User: What chemical problem does this site on the target, a transcriptional repressor, pose?

Advisor: It combines an exposed strand edge, whose backbone offers hydrogen bonds, with a hydrophobic patch bordered by charged residues. A binder has to pair with the one and cover the other. Every structure and binding verdict here is computed, with no measurement behind it.

User: These are the sequences.

Target: MERKTRQRDAIRRAFGGTERPLSPQEVLDAAQEEVAGLSIATVYRTLKTLLDEAWLVLVELPGEPPRYERAGKHHHHHFRCRGCGRVYEIHGCPGNLASLLPAGFQLEQHDILLYGRCAECVAAS

Starting minibinder: DEDREFFRFIFEAIRKYIFEEIIEQLKRYWPKIPRREKHPNVYVPLDFEYGGQPMELIIKLSVKRLN

Predicted complex (target, then binder):
């Protein structure tokens, strides 16, 4: 379907223009410039499809709705701004965390989440 | 630059302050974890200050018990 292809491509391009995880509303805001009449419901359905295809992954925030980001990025972590609610990528890693586990445990994944105020919010206050 | 230096500070704080708490949480859960199954996610919060701004760090671990 050509219309669904345009909607999907516009949504995918929203992620190509940014280095940070996006909420469904942020995806809608970016993709609406390309596709007239794009609804939030279509965004949710498309995001679900892209997750099922492993094109996107979820960024889980305890107690909050998740964000979405491209799959296949190098290992990274996240910073959530308490002022604006945006989520940013953090690159770098403490490394070697597996060596600290007791015998009999295997580290499969680790995620680091920081909360604070971003530079823009600090400057605005 | 300042952003790189900030994140280096954050990672050093993780190494210095959080590993012991991670080990203590794993020790607390160890008798209750079924062998060969995933441990529930371990969340370790740390409150700290950087540049006069309050910060919170949460590290989440996915750990599997082997024996």
């Amino acid at each position: 379907m050509e219309r669904k292809t345009r909607q999907r491509d516009a949504i995918r391009r929203a992620f190509g223009g940014t280095e940070r995880p996006l909420s469904p509303q942020e995806v809608l805001d970016a993709a609406q410039e390309e596709v007239a009449g794009l609804s939030i419901a279509t965004v949710y359905r498309t995001l679900k499809t892209l997750l099922d295809e492993a094109w996107l992954v979820l960024v889980e925030l305890p107690g909050e709705p998740p964000r979405y980001e491209r799959a296949g990025k190098h290992h990274h972590h996240h910073f959530r701004c308490r002022g604006c609610g945006r989520v940013y990528e953090i690159h770098g890693c403490p490394g070697n965390l597996a060596s600290l586990l007791p015998a009999g445990f295997q580290l499969e994944q680790h995620d680091i989440l920081l909360y604070g105020r971003c530079a823009e919010c600090v400057a605005a206050s | 630059d300042e952003d790189r230096e900030f994140f280096r500070f954050i990672f050093e704080a993780i190494r210095k302050y959080i590993f012991e708490e991670i080990i203590e949480q794993l020790k607390r859960y160890w008798p209750k974890i079924p062998r060969r199954e995933k441990h529930p996610n371990v969340y370790v919060p740390l409150d700290f200050e950087y540049g006069g701004q309050p910060m919170e760090l949460i590290i989440k671990l996915s750990v599997k018990r082997l024996n």

How do they meet?

Advisor: The binder's second strand pairs with the target's edge, while its helix lies over the patch. Edits are always in the binder, and residues numbered above 67 are always the target's. Each variant is compared with the reference, the best design so far.

User: What does F19Y/L57I/I59D/N67D do? Helix residue Phe19 touches target Leu97 and Leu100, strand residues Leu57 and Ile59 meet Ile112, and terminal Asn67 grazes Gly104.

Advisor: The variant is far less likely to bind, by the model, and has no reliable placement. A charge against Ile112 is a plausible culprit, though the edits cannot be separated.

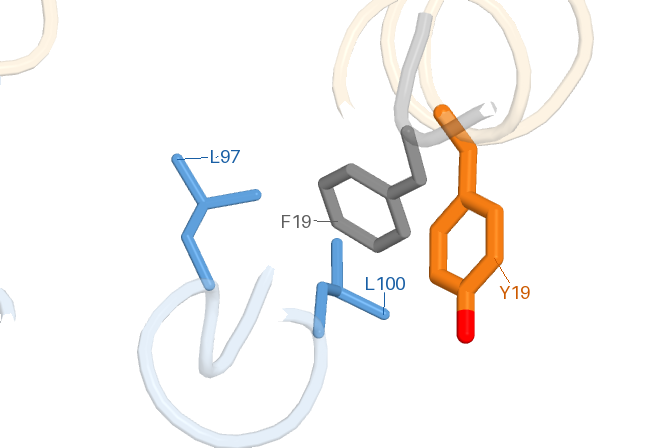
F19Y beside target Leu97 and Leu100, with the old side chain gray, the new one orange and target residues blue. Each close-up shows one of several predicted models, with close polar atoms joined by dashes; the text goes by what most predictions agree on, which may be fewer bonds.

User: And L61I/N67W? Strand residue Leu61 rests on target Leu107 and His110, and Asn67 hardly reaches Gly104.

Advisor: Predicted stability is about unchanged. Ile61 keeps Leu107 but leaves His110, and Trp67 lies against Gly104. Another branched hydrocarbon apparently serves at 61.

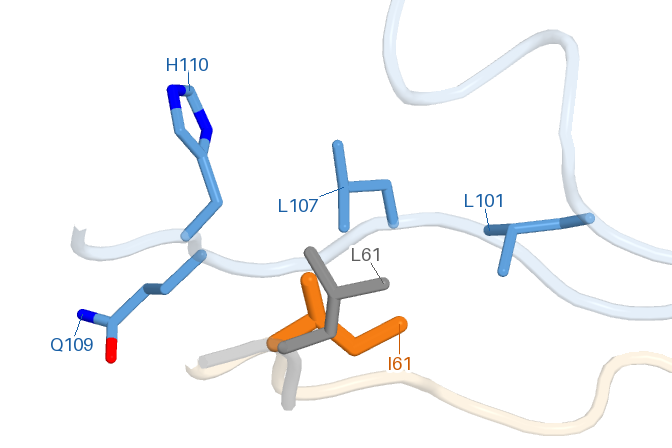
L61I near target Leu107 and His110.

User: In F11H/R65D, helix residue Phe11 starts against target His77, Ile90 and Gly92 to Pro94, and strand residue Arg65 against Phe105. What happens?

Advisor: The model finds binding about as likely. Asp65 still touches Phe105, but His11 has no lasting contact. The contacts don't explain why that loss costs so little.

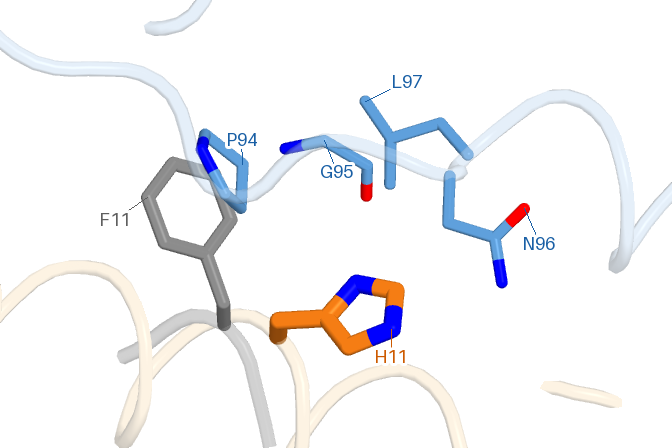
F11H near target Pro94 to Leu97, with the old binder overlaid on the new pose.

User: What about E56F/K64N? Glu56 forms a salt bridge with target Arg82 and pairs with Tyr115; Lys64 pairs with Gln106 and touches Glu108.

Advisor: It neither stabilizes nor destabilizes the predicted complex appreciably. Both backbone pairings survive and Phe56 lies on Tyr115, so the lost bridge seems dispensable.

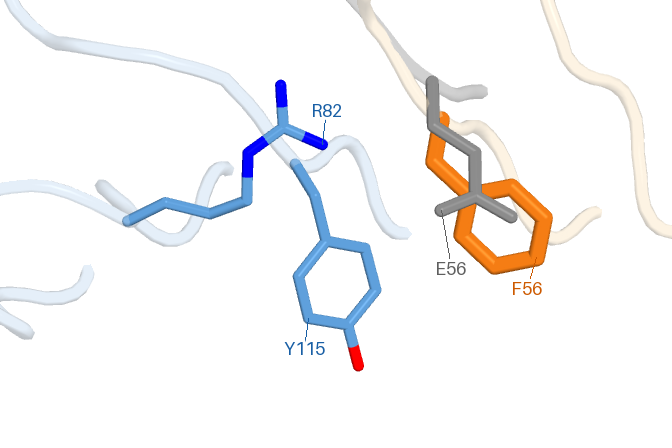
E56F beside target Arg82 and Tyr115.

User: How does W30F/P54E/L61T/L66N fare? Trp30 in the helix touches target Phe105, Pro54's backbone bonds to Arg82, Leu61 meets Leu107 and His110, and loop residue Leu66 meets Gly104 and Gln106.

Advisor: It is predicted to destabilize the complex. The backbone bonds persist, but Thr61 leaves His110 and Asn66 leaves Gln106. Less hydrophobic coverage overall may be the cause.

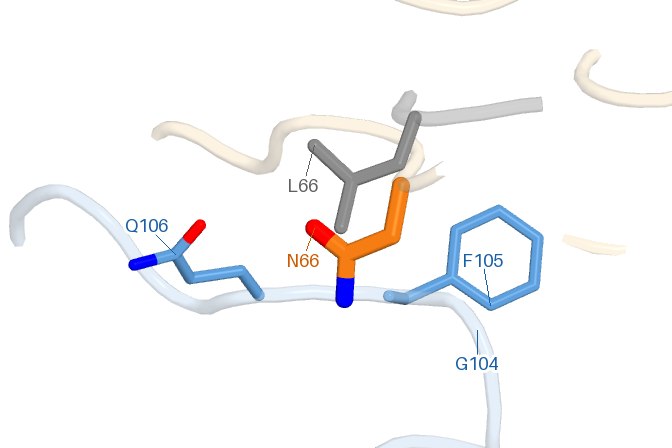
L66N beside target Gly104, Phe105 and Gln106.

User: And M55I, where strand residue Met55 leans on target Phe79 and Gly116?

Advisor: The predicted chance of binding holds level. Ile55 only brushes its neighbors, suggesting that close packing here is optional.

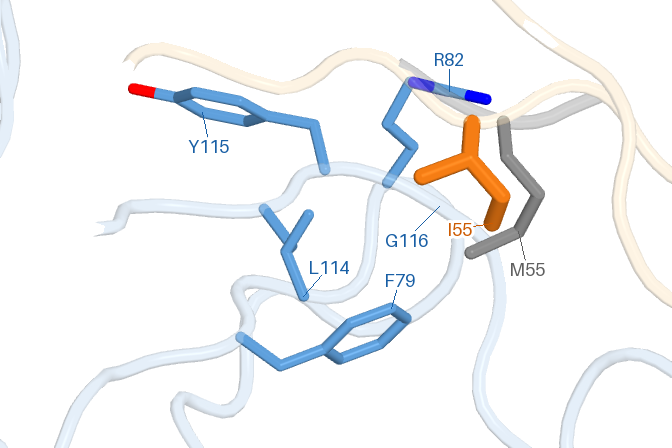
M55I near target Phe79 and Gly116.

User: D3N changes a helix residue with no persistent target contact. What follows?

Advisor: The variant is more likely to bind, by the model, and becomes the reference. Asn3 has no stable contact either, but Leu61 gains target Leu97 and Val63 gains Leu107. Removing the charge may act indirectly; the contacts leave the reason open.

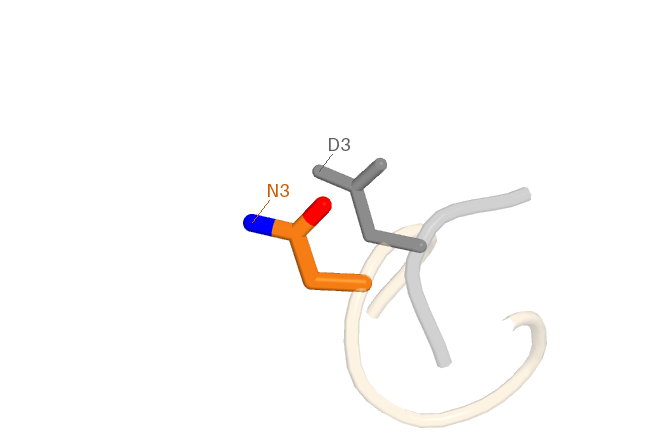
D3N with the old binder overlaid on the new pose and no target residue near enough to draw.

User: What of M55E/E56D? Met55 now touches target Leu114 and Gly116, and Glu56 bridges to Arg82.

Advisor: Binding becomes less likely in the model. Both new acids bridge to Arg82, but position 55 loses its packing and Gln53 lets go of Arg117. The extra ion pair probably fails to repay placing charge beside a hydrophobic surface.

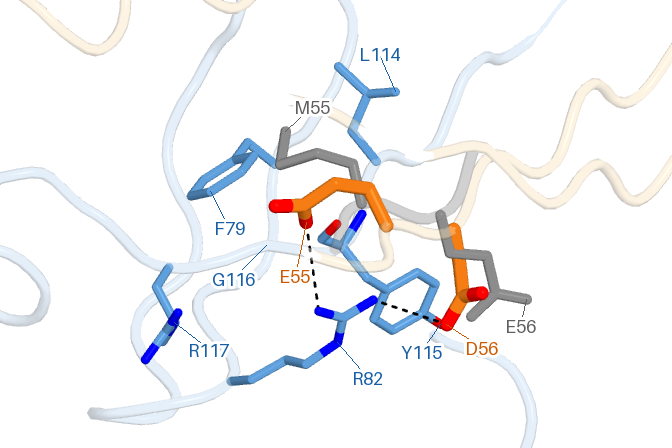
M55E/E56D near target Arg82, Leu114 and Tyr115.

User: And K64R, with Lys64 paired to target Gln106 and touching Glu108?

Advisor: The prediction is a less stable complex. Arg64 adds a salt bridge with Glu108, yet Phe19 loses Pro94 and Leu61 loses Leu97, which may outweigh it.

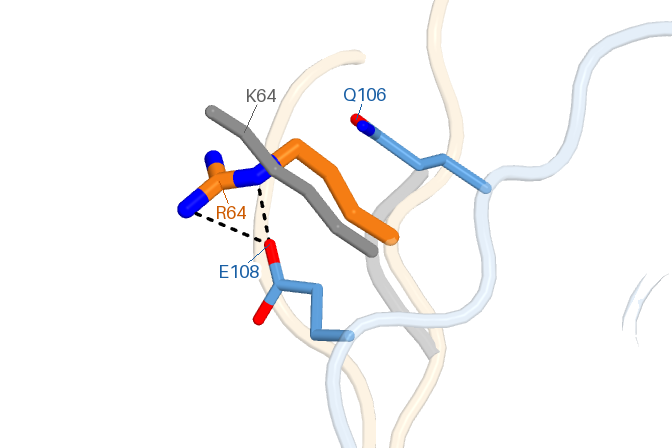
K64R beside target Gln106 and Glu108.

User: Consider R15Y/F48Y/L61M/R65L. Helix residue Arg15 bonds to target Pro94's backbone, Phe48 in the first strand touches Leu114, Leu61 meets Leu97 and Leu107, and Arg65 meets Phe105.

Advisor: By the model, this variant is much less likely to bind. Tyr15 drops the hydrogen bond, Tyr48 drifts off the target and Met61 loses Leu97, while Leu65 keeps Phe105. The losses probably add up.

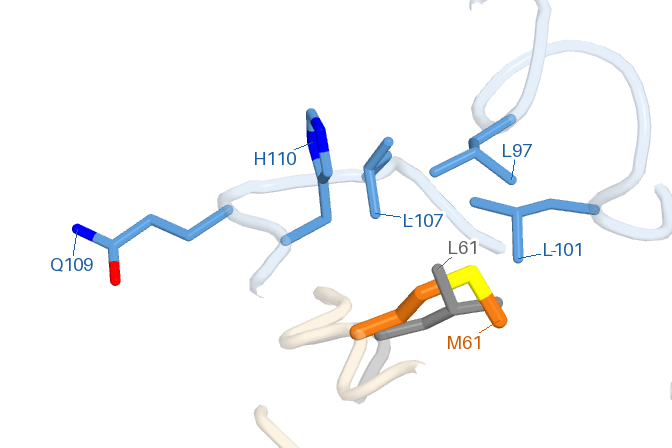
L61M near target Leu97 and Leu107.

User: What about W30M/E56W/V63H/K64F? Trp30 and strand residue Val63 share target Leu101 and Phe105, Glu56 bridges to Arg82, and Lys64 touches Glu108.

Advisor: Severe destabilization is predicted, with no trustworthy arrangement of the chains. A larger, polar histidine may fit poorly in that hydrophobic cluster, especially without the tryptophan, but no edit is isolated.

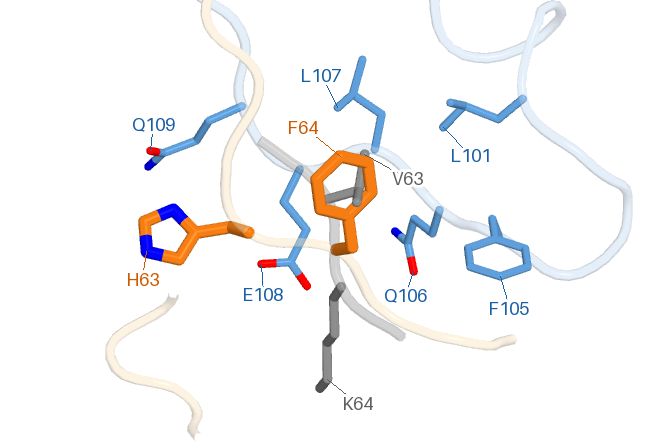
V63H/K64F near target Leu101, Phe105, Leu107 and Glu108.

User: And M55V/E56L/S62P/K64R? Met55 touches target Leu114, Glu56 bridges to Arg82, Ser62 pairs with Glu108 and Gln109, and Lys64 pairs with Gln106.

Advisor: This one is less likely to bind, by the model. Val55 makes only glancing contact, Leu56 gives up the bridge, and Pro62 loses the bond to Gln109. Proline has no amide hydrogen to donate, so it plausibly interrupts the pairing.

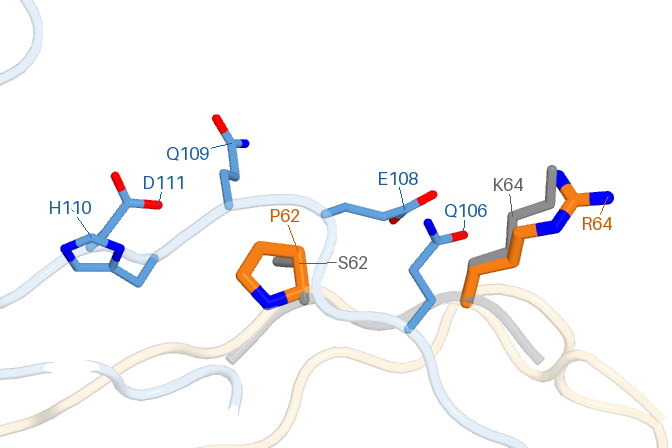
S62P/K64R along target Gln106, Glu108 and Gln109.

User: What does K60T do, given that Lys60 pairs with target Asp111 through its backbone?

Advisor: The edit is predicted to destabilize the complex. Thr60 keeps the pairing, but helix contacts shift: Phe7 leaves Phe79, and Phe11 leaves Ile90 and Gly92. Nothing local explains this.

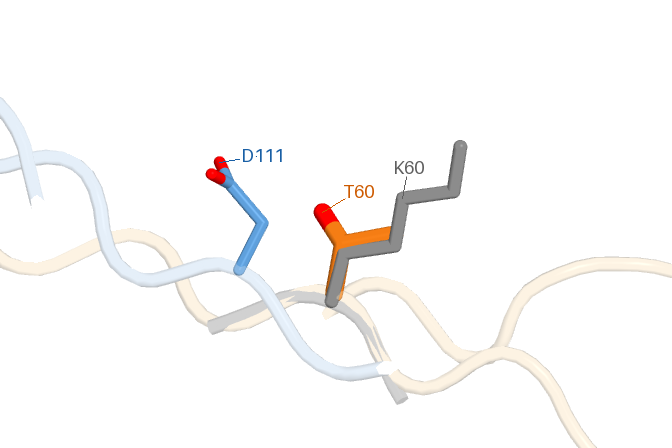
K60T beside target Asp111.

User: How about F6R/M55I/E56L/V63A? Helix residue Phe6 has no regular contact, Met55 touches target Leu114 and Gly116, Glu56 bridges to Arg82, and Val63 meets Leu101, Phe105 and Leu107.

Advisor: The model expects a more stable complex, so all four edits enter the reference. Arg6 bonds to Arg117's backbone and touches Ala119, Leu56 stays on Tyr115, and Ile55 and Ala63 make only light contact. Phe11 gains His77 and Leu114. A better seated helix may be responsible, but no single edit can take the credit.

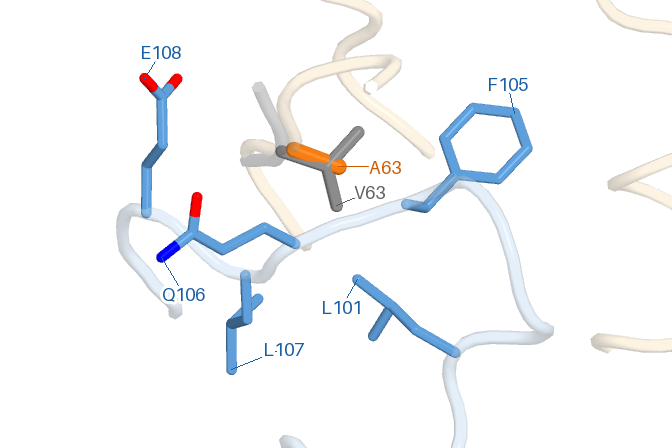
V63A near target Leu101, Phe105 and Leu107.

User: And I23S, where helix residue Ile23 touches target Leu100?

Advisor: Binding is about equally likely, by the model. Ser23 scarcely reaches Leu100, which neighboring helix residues probably cover well enough.

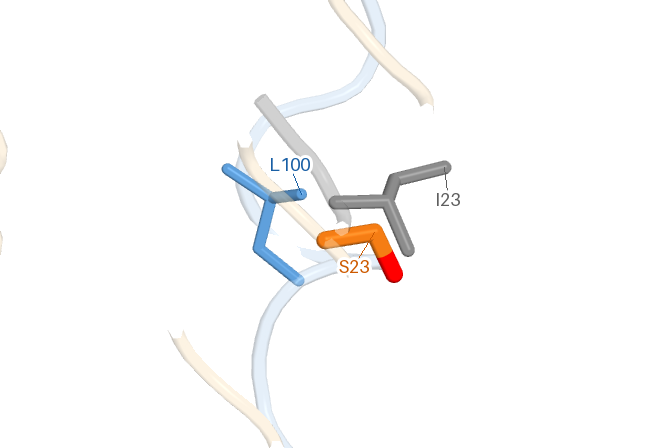
I23S beside target Leu100.

User: What happens with K60T/K64R? Lys60 still pairs with target Asp111, and Lys64 pairs with Gln106 and touches Glu108.

Advisor: Together they are predicted to stabilize the complex, and both are carried forward. Thr60 keeps its pairing, while Arg64 adds a hydrogen bond to Gln106 and a salt bridge with Glu108. Each edit alone hurt the earlier reference, so the gain seems to depend on their combination or on the intervening changes.

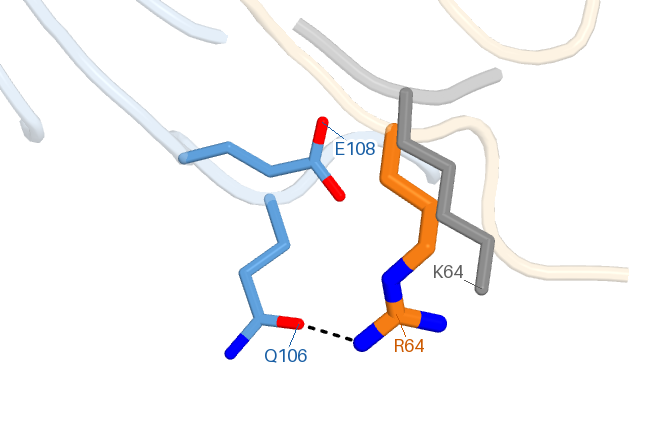
K64R with target Gln106 and Glu108.

User: What of F11N/F19Y/L26V/L56I? Phe11 spans target residues from His77 to Leu114, Phe19 covers Gly95 to Leu97 and Leu100, helix residue Leu26 touches Leu100, and Leu56 lies on Tyr115.

Advisor: The variant is less likely to bind, by the model. Asn11 trades broad packing for a bond to Gly92's backbone, and Tyr19 bonds to Asn96's backbone but leaves Leu97. Val26 and Ile56 keep their partners. Lost burial may matter, although His11 was tolerated earlier.

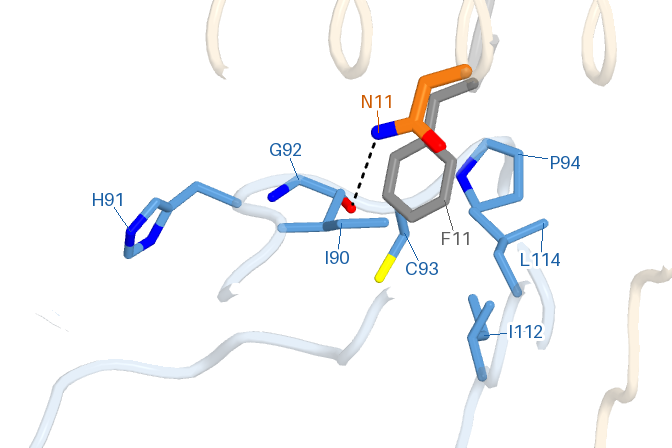
F11N near target Ile90, Gly92, Pro94 and Leu114.

User: And F7W, with helix residue Phe7 against target Phe79, Tyr88 and Ile90?

Advisor: Destabilization is predicted. Trp7 keeps those partners and adds Cys118, so lost contact is not the reason; the larger ring may crowd the site.

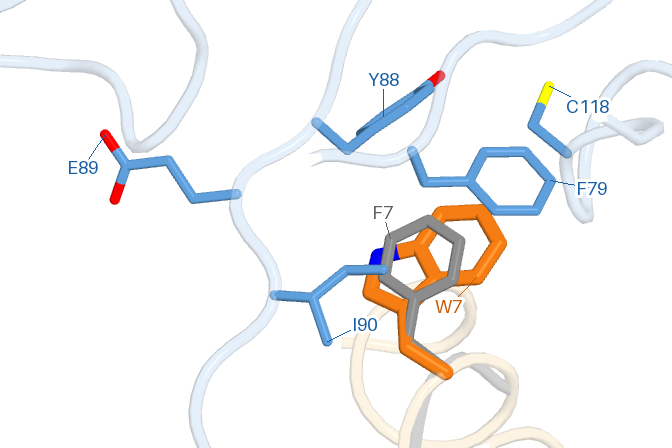
F7W among target Phe79, Tyr88, Ile90 and Cys118.

User: Which design comes out best?

Advisor: The one carrying D3N/F6R/M55I/E56L/K60T/V63A/K64R. It has a confidently modelled interface and is predicted to be far more likely to bind than the start.

Final sequence: DENRERFRFIFEAIRKYIFEEIIEQLKRYWPKIPRREKHPNVYVPLDFEYGGQPILLIITLSARRLN

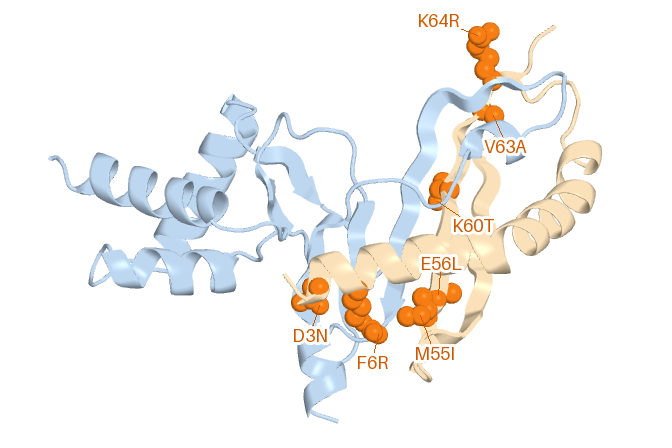
The whole final complex, with the target pale blue, the binder pale orange and the changed side chains as orange spheres.

User: So what does this target want?

Advisor: The predictions favor an unbroken binder strand, from 56 to 66, paired with the target between Tyr115 and Gly104, with branched hydrophobic side chains at 57, 59 and 61 and a small nonpolar one at 63. On the helix they favor phenylalanine at 7, 11 and 19, and tryptophan at 30 over target Phe105, though most of that evidence comes from combined edits. At the margins, they favor neutral Asn3 and, in the final setting, Arg6 and Arg64. Position 23 is tolerant, and the bridge to target Arg82 is optional.

They argue against proline at 62, tryptophan at 7, acids at 55 or 59, and trading hydrophobic coverage for an isolated polar contact.